The target was ribose-phosphate pyrophosphokinase from Halobacterium salinarum.

Target sequence: MLLSGSSSQSLAAALAAATGERLGDVTYDSFPDGEQLVTVPPAVDGERAVIVASTPTSDAHIEVLQLQDAARDAGASEIITVLPYMGYARQDDAFDPGQPVSARAVARAISTGTDRVLTVNPHEDGVLECFDVPAAGVDAAPQLAAPLPADLTDPVFLSPDHGATDLATSVRDAYGTGVTDHFQKVRHSGSDVTVEPSEIQTAGRDVVVTDDIVATGTTMSEAITALDDPARVFVATVHPLLAGSARLKLARAGVEAVYGTDTIECAVSEVSAAPAIADAL

Starting minibinder sequence: GRSREDRDRDFDEFLEIFREIMREFGLREEDDDDYFDILLEFYNIFRANGGLSPEDRDRMRELIRERRNR

All structures and binding outcomes described here were predicted by computation, and none was measured in an assay.

## Round 1: R47->Y

With the R47->Y mutation, binding to the target was expected to fall far below that of the starting design. In the binder's second helix, R47 had lain against a target loop and hydrogen-bonded to the backbone of G254. Tyrosine kept no stable contact, and a new hydrogen bond from binder N44 to the backbone of target V255 did not compensate. A long, flexible hydrogen-bond donor probably reached this loop more easily than a rigid ring. The starting design remained the current lead.

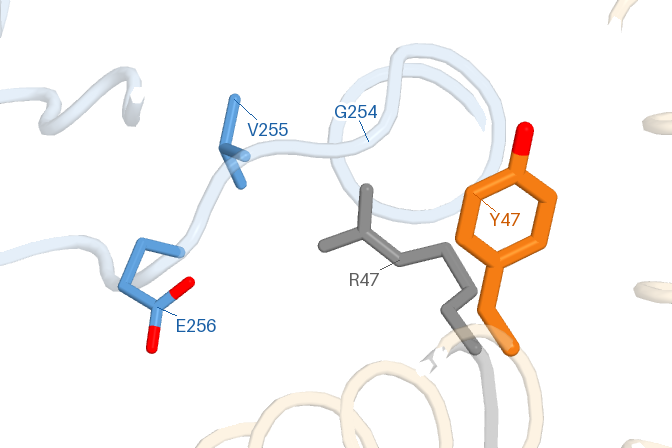
R47->Y near target G254, V255 and E256, with the old side chain in gray, the new one in orange and target residues in blue. Dashes in these pictures mark polar contacts in a single prediction; some don't hold up in repeat predictions, and the text doesn't count them.

## Round 2: F36->W

Mutant F36->W showed greatly diminished predicted binding and was discarded. F36, in the second helix, had nestled against target R247, V258 and V268, where the valines and the aliphatic part of the arginine offered a nonpolar surface. The tryptophan variant could not be placed reliably on the target, so its contacts were unknown. The larger ring may have overfilled a space suited to phenylalanine.

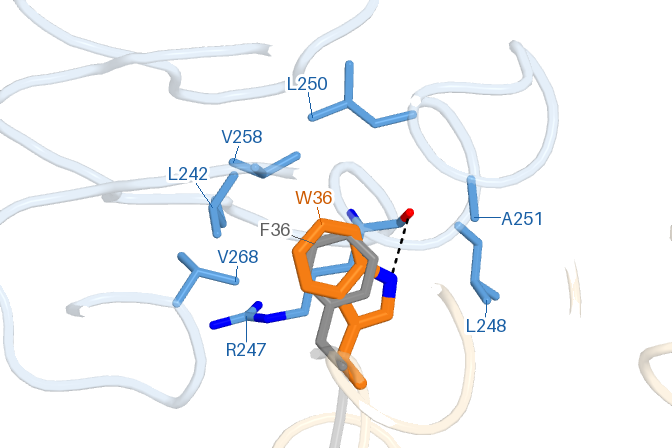
F36->W among target L242, R247, L248, L250, A251, V258 and V268.

## Round 3: D8->Q and D34->L

Together, D8->Q and D34->L were predicted to reduce affinity, and neither was kept. D8, in the binder's first helix, had formed a salt bridge with target R252. Neutral glutamine still touched that arginine but could not pair with its charge. In the second helix, binder position 34 only grazed target A267, whether as aspartate or leucine. The lost salt bridge was a plausible cause, although the mutations were not tested separately.

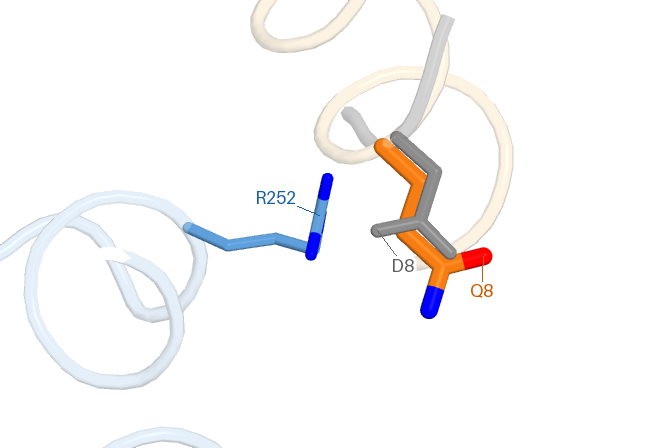
D8->Q beside target R252.

## Round 4: R47->S

As a variant of the current lead, R47->S was modelled as a much weaker binder and was set aside. No dependable bound arrangement emerged to compare with arginine's hydrogen bond and close contact at target G254. Serine was probably too short to reach the loop. Since both a small polar residue and a large aromatic one had fared poorly, this position appeared to favor arginine's combination of reach, flexibility and hydrogen bonding.

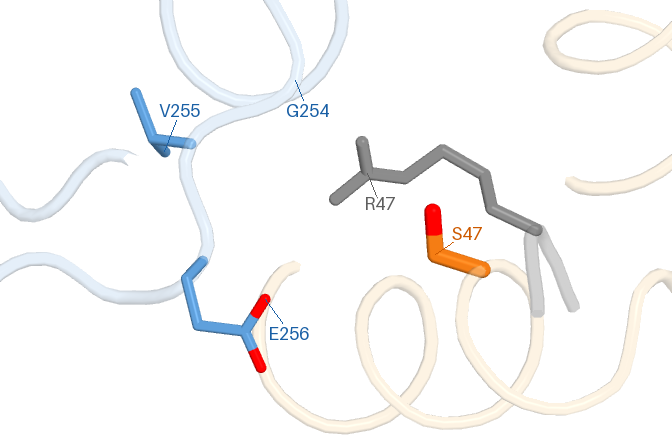
R47->S, with the variant superimposed on the earlier design's pose, near target G254, V255 and E256.

## Round 5: L39->I

L39->I made for a worse predicted binder and was not retained. Both side chains at this second-helix position only brushed target L248 and A251, but contacts farther along the helix changed. Binder L40 lost touch with target V258, N44 lost its hydrogen bond to the E256 backbone, and R47 no longer rested against G254. Isoleucine branches closer to the main chain than leucine, which may have shifted how the helix sat on the target.

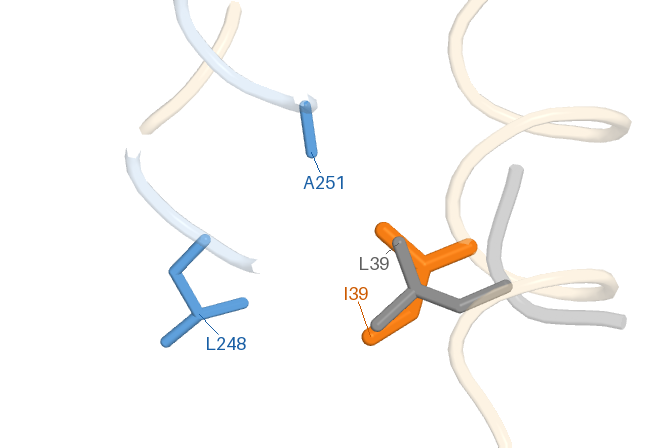
L39->I next to target L248 and A251.

## Round 6: D37->P

D37->P yielded a binder predicted to grip the target far more firmly, and it became the current lead. Like aspartate before it, proline lay against A267 in a target loop. The only contact change was that binder L40 no longer met target V258, so the contacts did not explain the gain. A compact nonpolar ring may have suited the alanine better than a carboxylate did. Proline often disrupts helices, but its place fairly early in the second helix may have made it easier to accommodate.

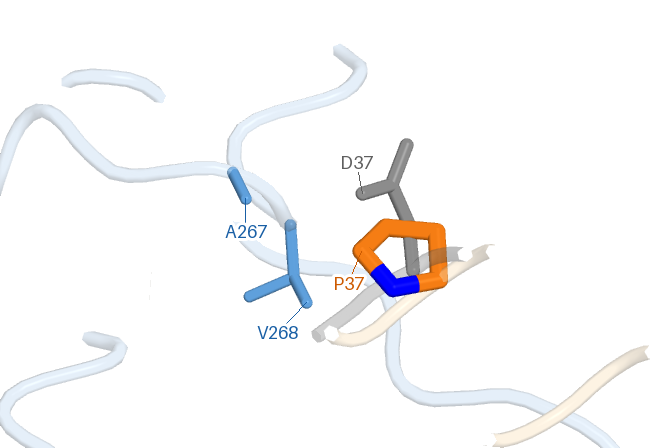
D37->P beside target A267 and V268.

## Round 7: P54->E

For the P54->E variant, binding was expected to stay about level with the current lead, now carrying P37. Position 54 lay in the binder's third helix, and neither proline nor glutamate made lasting contact with the target. The added charge apparently had no partner across the interface, and P54 was kept.

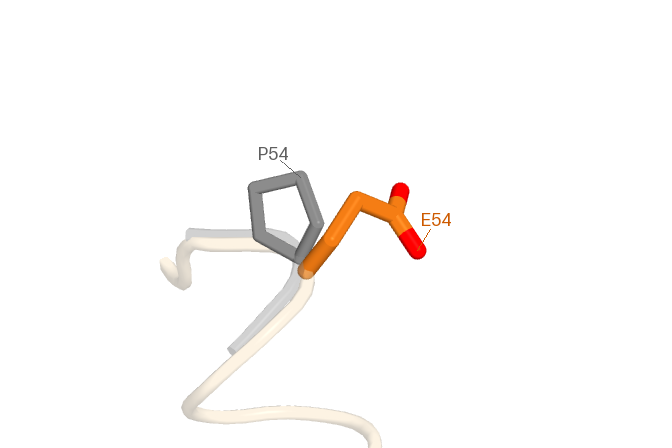
P54->E, with no target residue close enough to be drawn.

## Round 8: L40->E

In mutant L40->E, predicted binding was sharply diminished, and the current lead stood. From the middle of the second helix, L40 had covered a nonpolar patch formed by target A251, V255 and A257. With glutamate, the position of the binder on the target became uncertain. Burying a carboxylate there would probably have cost it its surrounding water without supplying a positive partner, while also removing leucine's hydrophobic contacts.

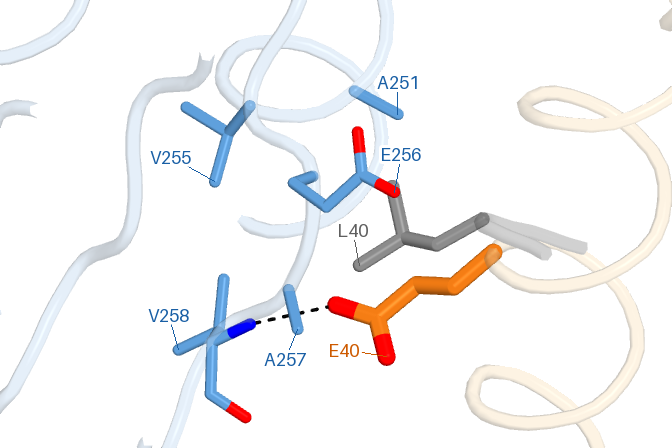
L40->E facing target A251, V255, E256, A257 and V258.

## Round 9: Y43->N

Y43->N was computed to be an affinity-enhancing change and joined P37 in the current lead. The tyrosine, in the second helix, had leaned against target A251, whereas asparagine hydrogen-bonded to the backbone of that same helical residue. The short amide seemed well placed to reach the target's main chain, and this directed polar interaction was apparently worth more than the ring's contact with a small alanine.

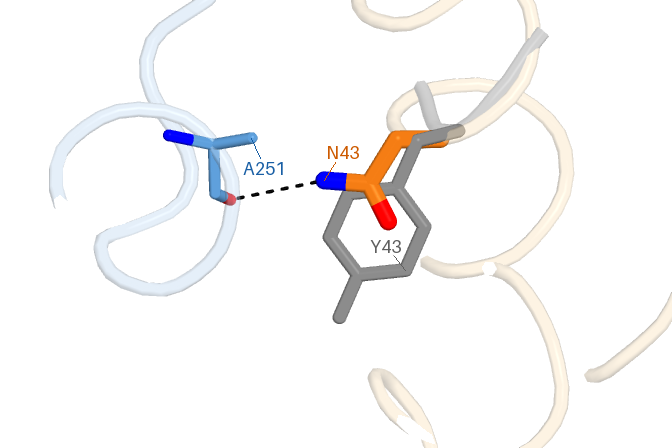
Y43->N beside target A251.

## Round 10: L52->F

L52->F was predicted to bind about as effectively as the current lead and was not adopted. This residue sat in the binder loop between the second and third helices, where neither side chain engaged the target consistently. The extra aromatic surface presumably had nothing on the target to cover.

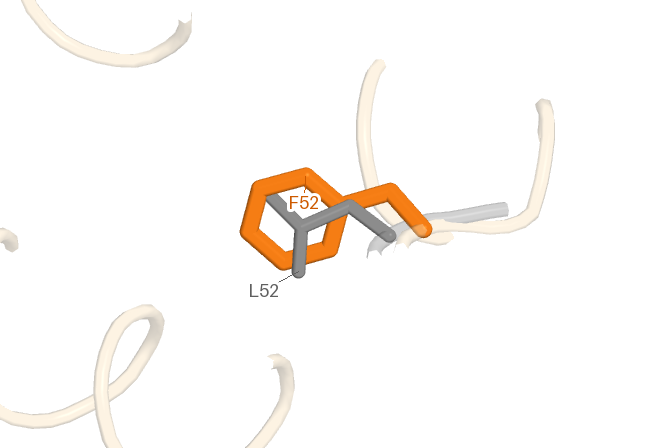
L52->F, with no target residue near enough to be shown.

## Round 11: F11->Y and D33->W

Combining F11->Y with D33->W made for a much worse binder in the prediction, and both were dropped. In the first helix, tyrosine preserved the contacts of F11 with target A251 and R252 and added a hydrogen bond to the L248 backbone. In the second helix, tryptophan still lay against target R247 and also reached L248, but the salt bridge between D33 and R247 was gone. Loss of that charge pair, crowding by the larger ring or a poorly accommodated hydroxyl could each have contributed, and the paired change could not distinguish among them.

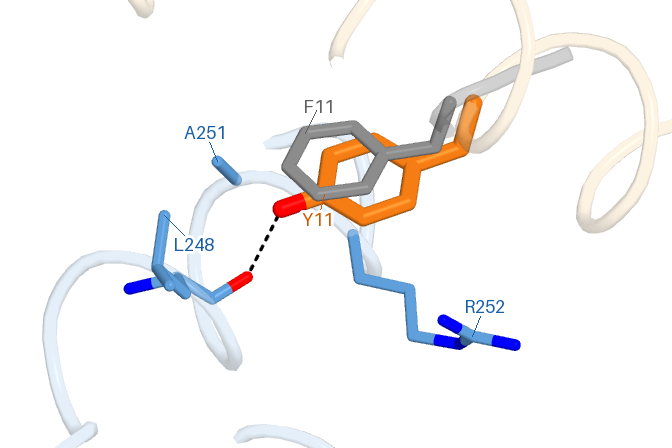
F11->Y near target L248, A251 and R252.

## Round 12: R4->K

R4->K gave a binder expected to hold the target about as firmly as the current lead, which was left unchanged. Near the start of the first helix, neither arginine nor lysine maintained contact with the target. The mutation conserved the positive charge and apparently left the interface undisturbed.

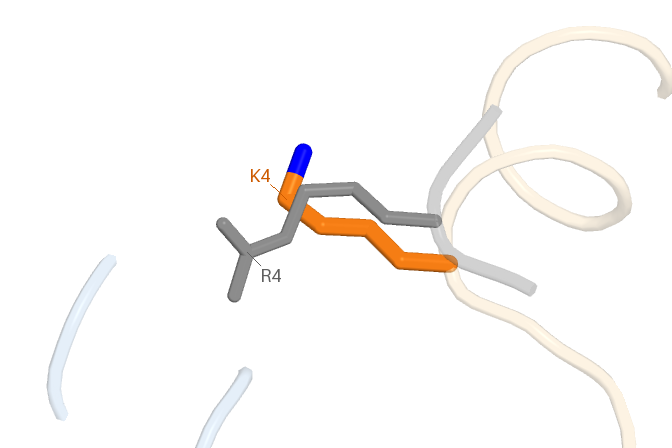
R4->K, with no target residue within drawing range.

## Round 13: E16->P

With E16->P, binding was expected to remain roughly unchanged, and the mutation was not carried forward. Neither residue at this first-helix position had a persistent target contact, although binder D8 gained close contact with target R252. Because proline lacks the backbone NH that supports a helix, this outcome did not establish that it would be harmless to the binder's fold.

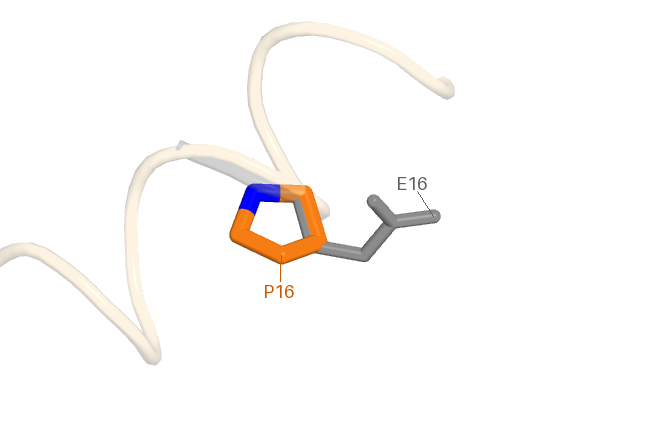
E16->P, with no target residue close enough to appear.

## Round 14: F11->S

Mutant F11->S had greatly diminished predicted binding, so F11 stayed. The phenylalanine ring had spanned target A251 and R252, whereas serine touched only R252. Binder D8 also lost its salt bridge to R252, and binder L40 lost contact with target V255. These wider losses suggested that the ring both covered the target helix and helped hold the binder's first two helices in position.

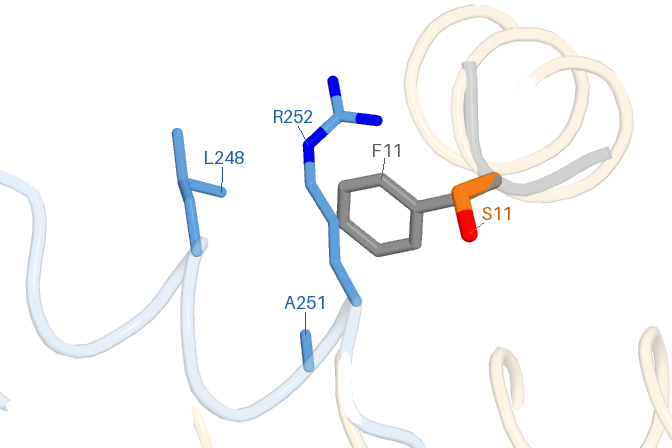
F11->S near target L248, A251 and R252.

## Round 15: R4->K and D32->E

The pair R4->K and D32->E was predicted to enhance affinity and became the current lead. K4, like R4, stayed clear of the target. Early in the second helix, D32 had made no regular target contact, while the longer glutamate just reached target L248. Because R4->K alone had changed little in the same background, D32->E was the likelier source of the gain. So faint a contact explained little, although glutamate's greater helix propensity may have helped.

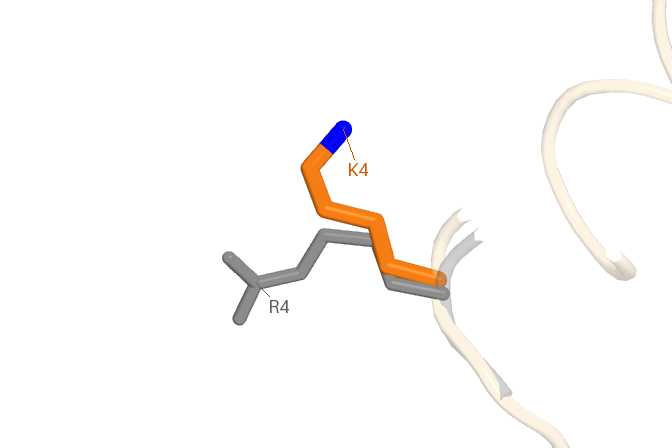
R4->K, with no target residue lying near enough to be drawn.

## Final design and target preferences

The best design overall came from round 15 and carried R4->K, D32->E, D37->P and Y43->N. It was predicted to bind far better than the starting design, with a confidently modelled interface.

Final sequence: GRSKEDRDRDFDEFLEIFREIMREFGLREEDEDDYFPILLEFNNIFRANGGLSPEDRDRMRELIRERRNR

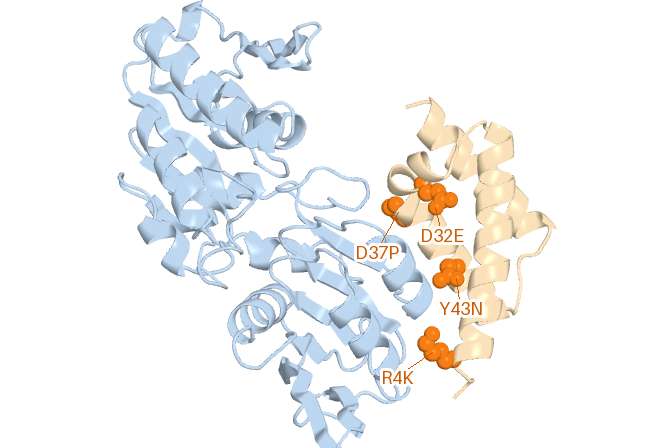
The final complex, with the target in pale blue, the binder in pale orange and side chains that differed from the start as orange spheres.

The predictions favored a nonpolar center supplied by the binder's first two helices: F11 over target A251 and R252, F36 against R247, V258 and V268, and L40 on A251, V255 and A257. Binder L15 also met target L248 in the final model, and proline was preferred to aspartate opposite target A267.

Around this center, the favored design paired binder D8 and D12 with target R252, and binder D33 with target R247. D12 was never varied, and the other two were changed only alongside a second mutation, so their individual importance remained uncertain. Binder N43 and N44 provided short amides that hydrogen-bonded to the target backbone at A251 and E256. Arginine was favored at binder position 47, although it finally rested on target G254 without its original hydrogen bond, and glutamate appeared preferable at position 32.

The predictions argued against shrinking F11, enlarging F36, charging L40, replacing L39 with isoleucine or exchanging R47 for tyrosine or serine, and more tentatively against removing the acids facing the target's arginines. Single mutations away from the interface, at binder positions 4, 16, 52 and 54, offered no clear predicted benefit.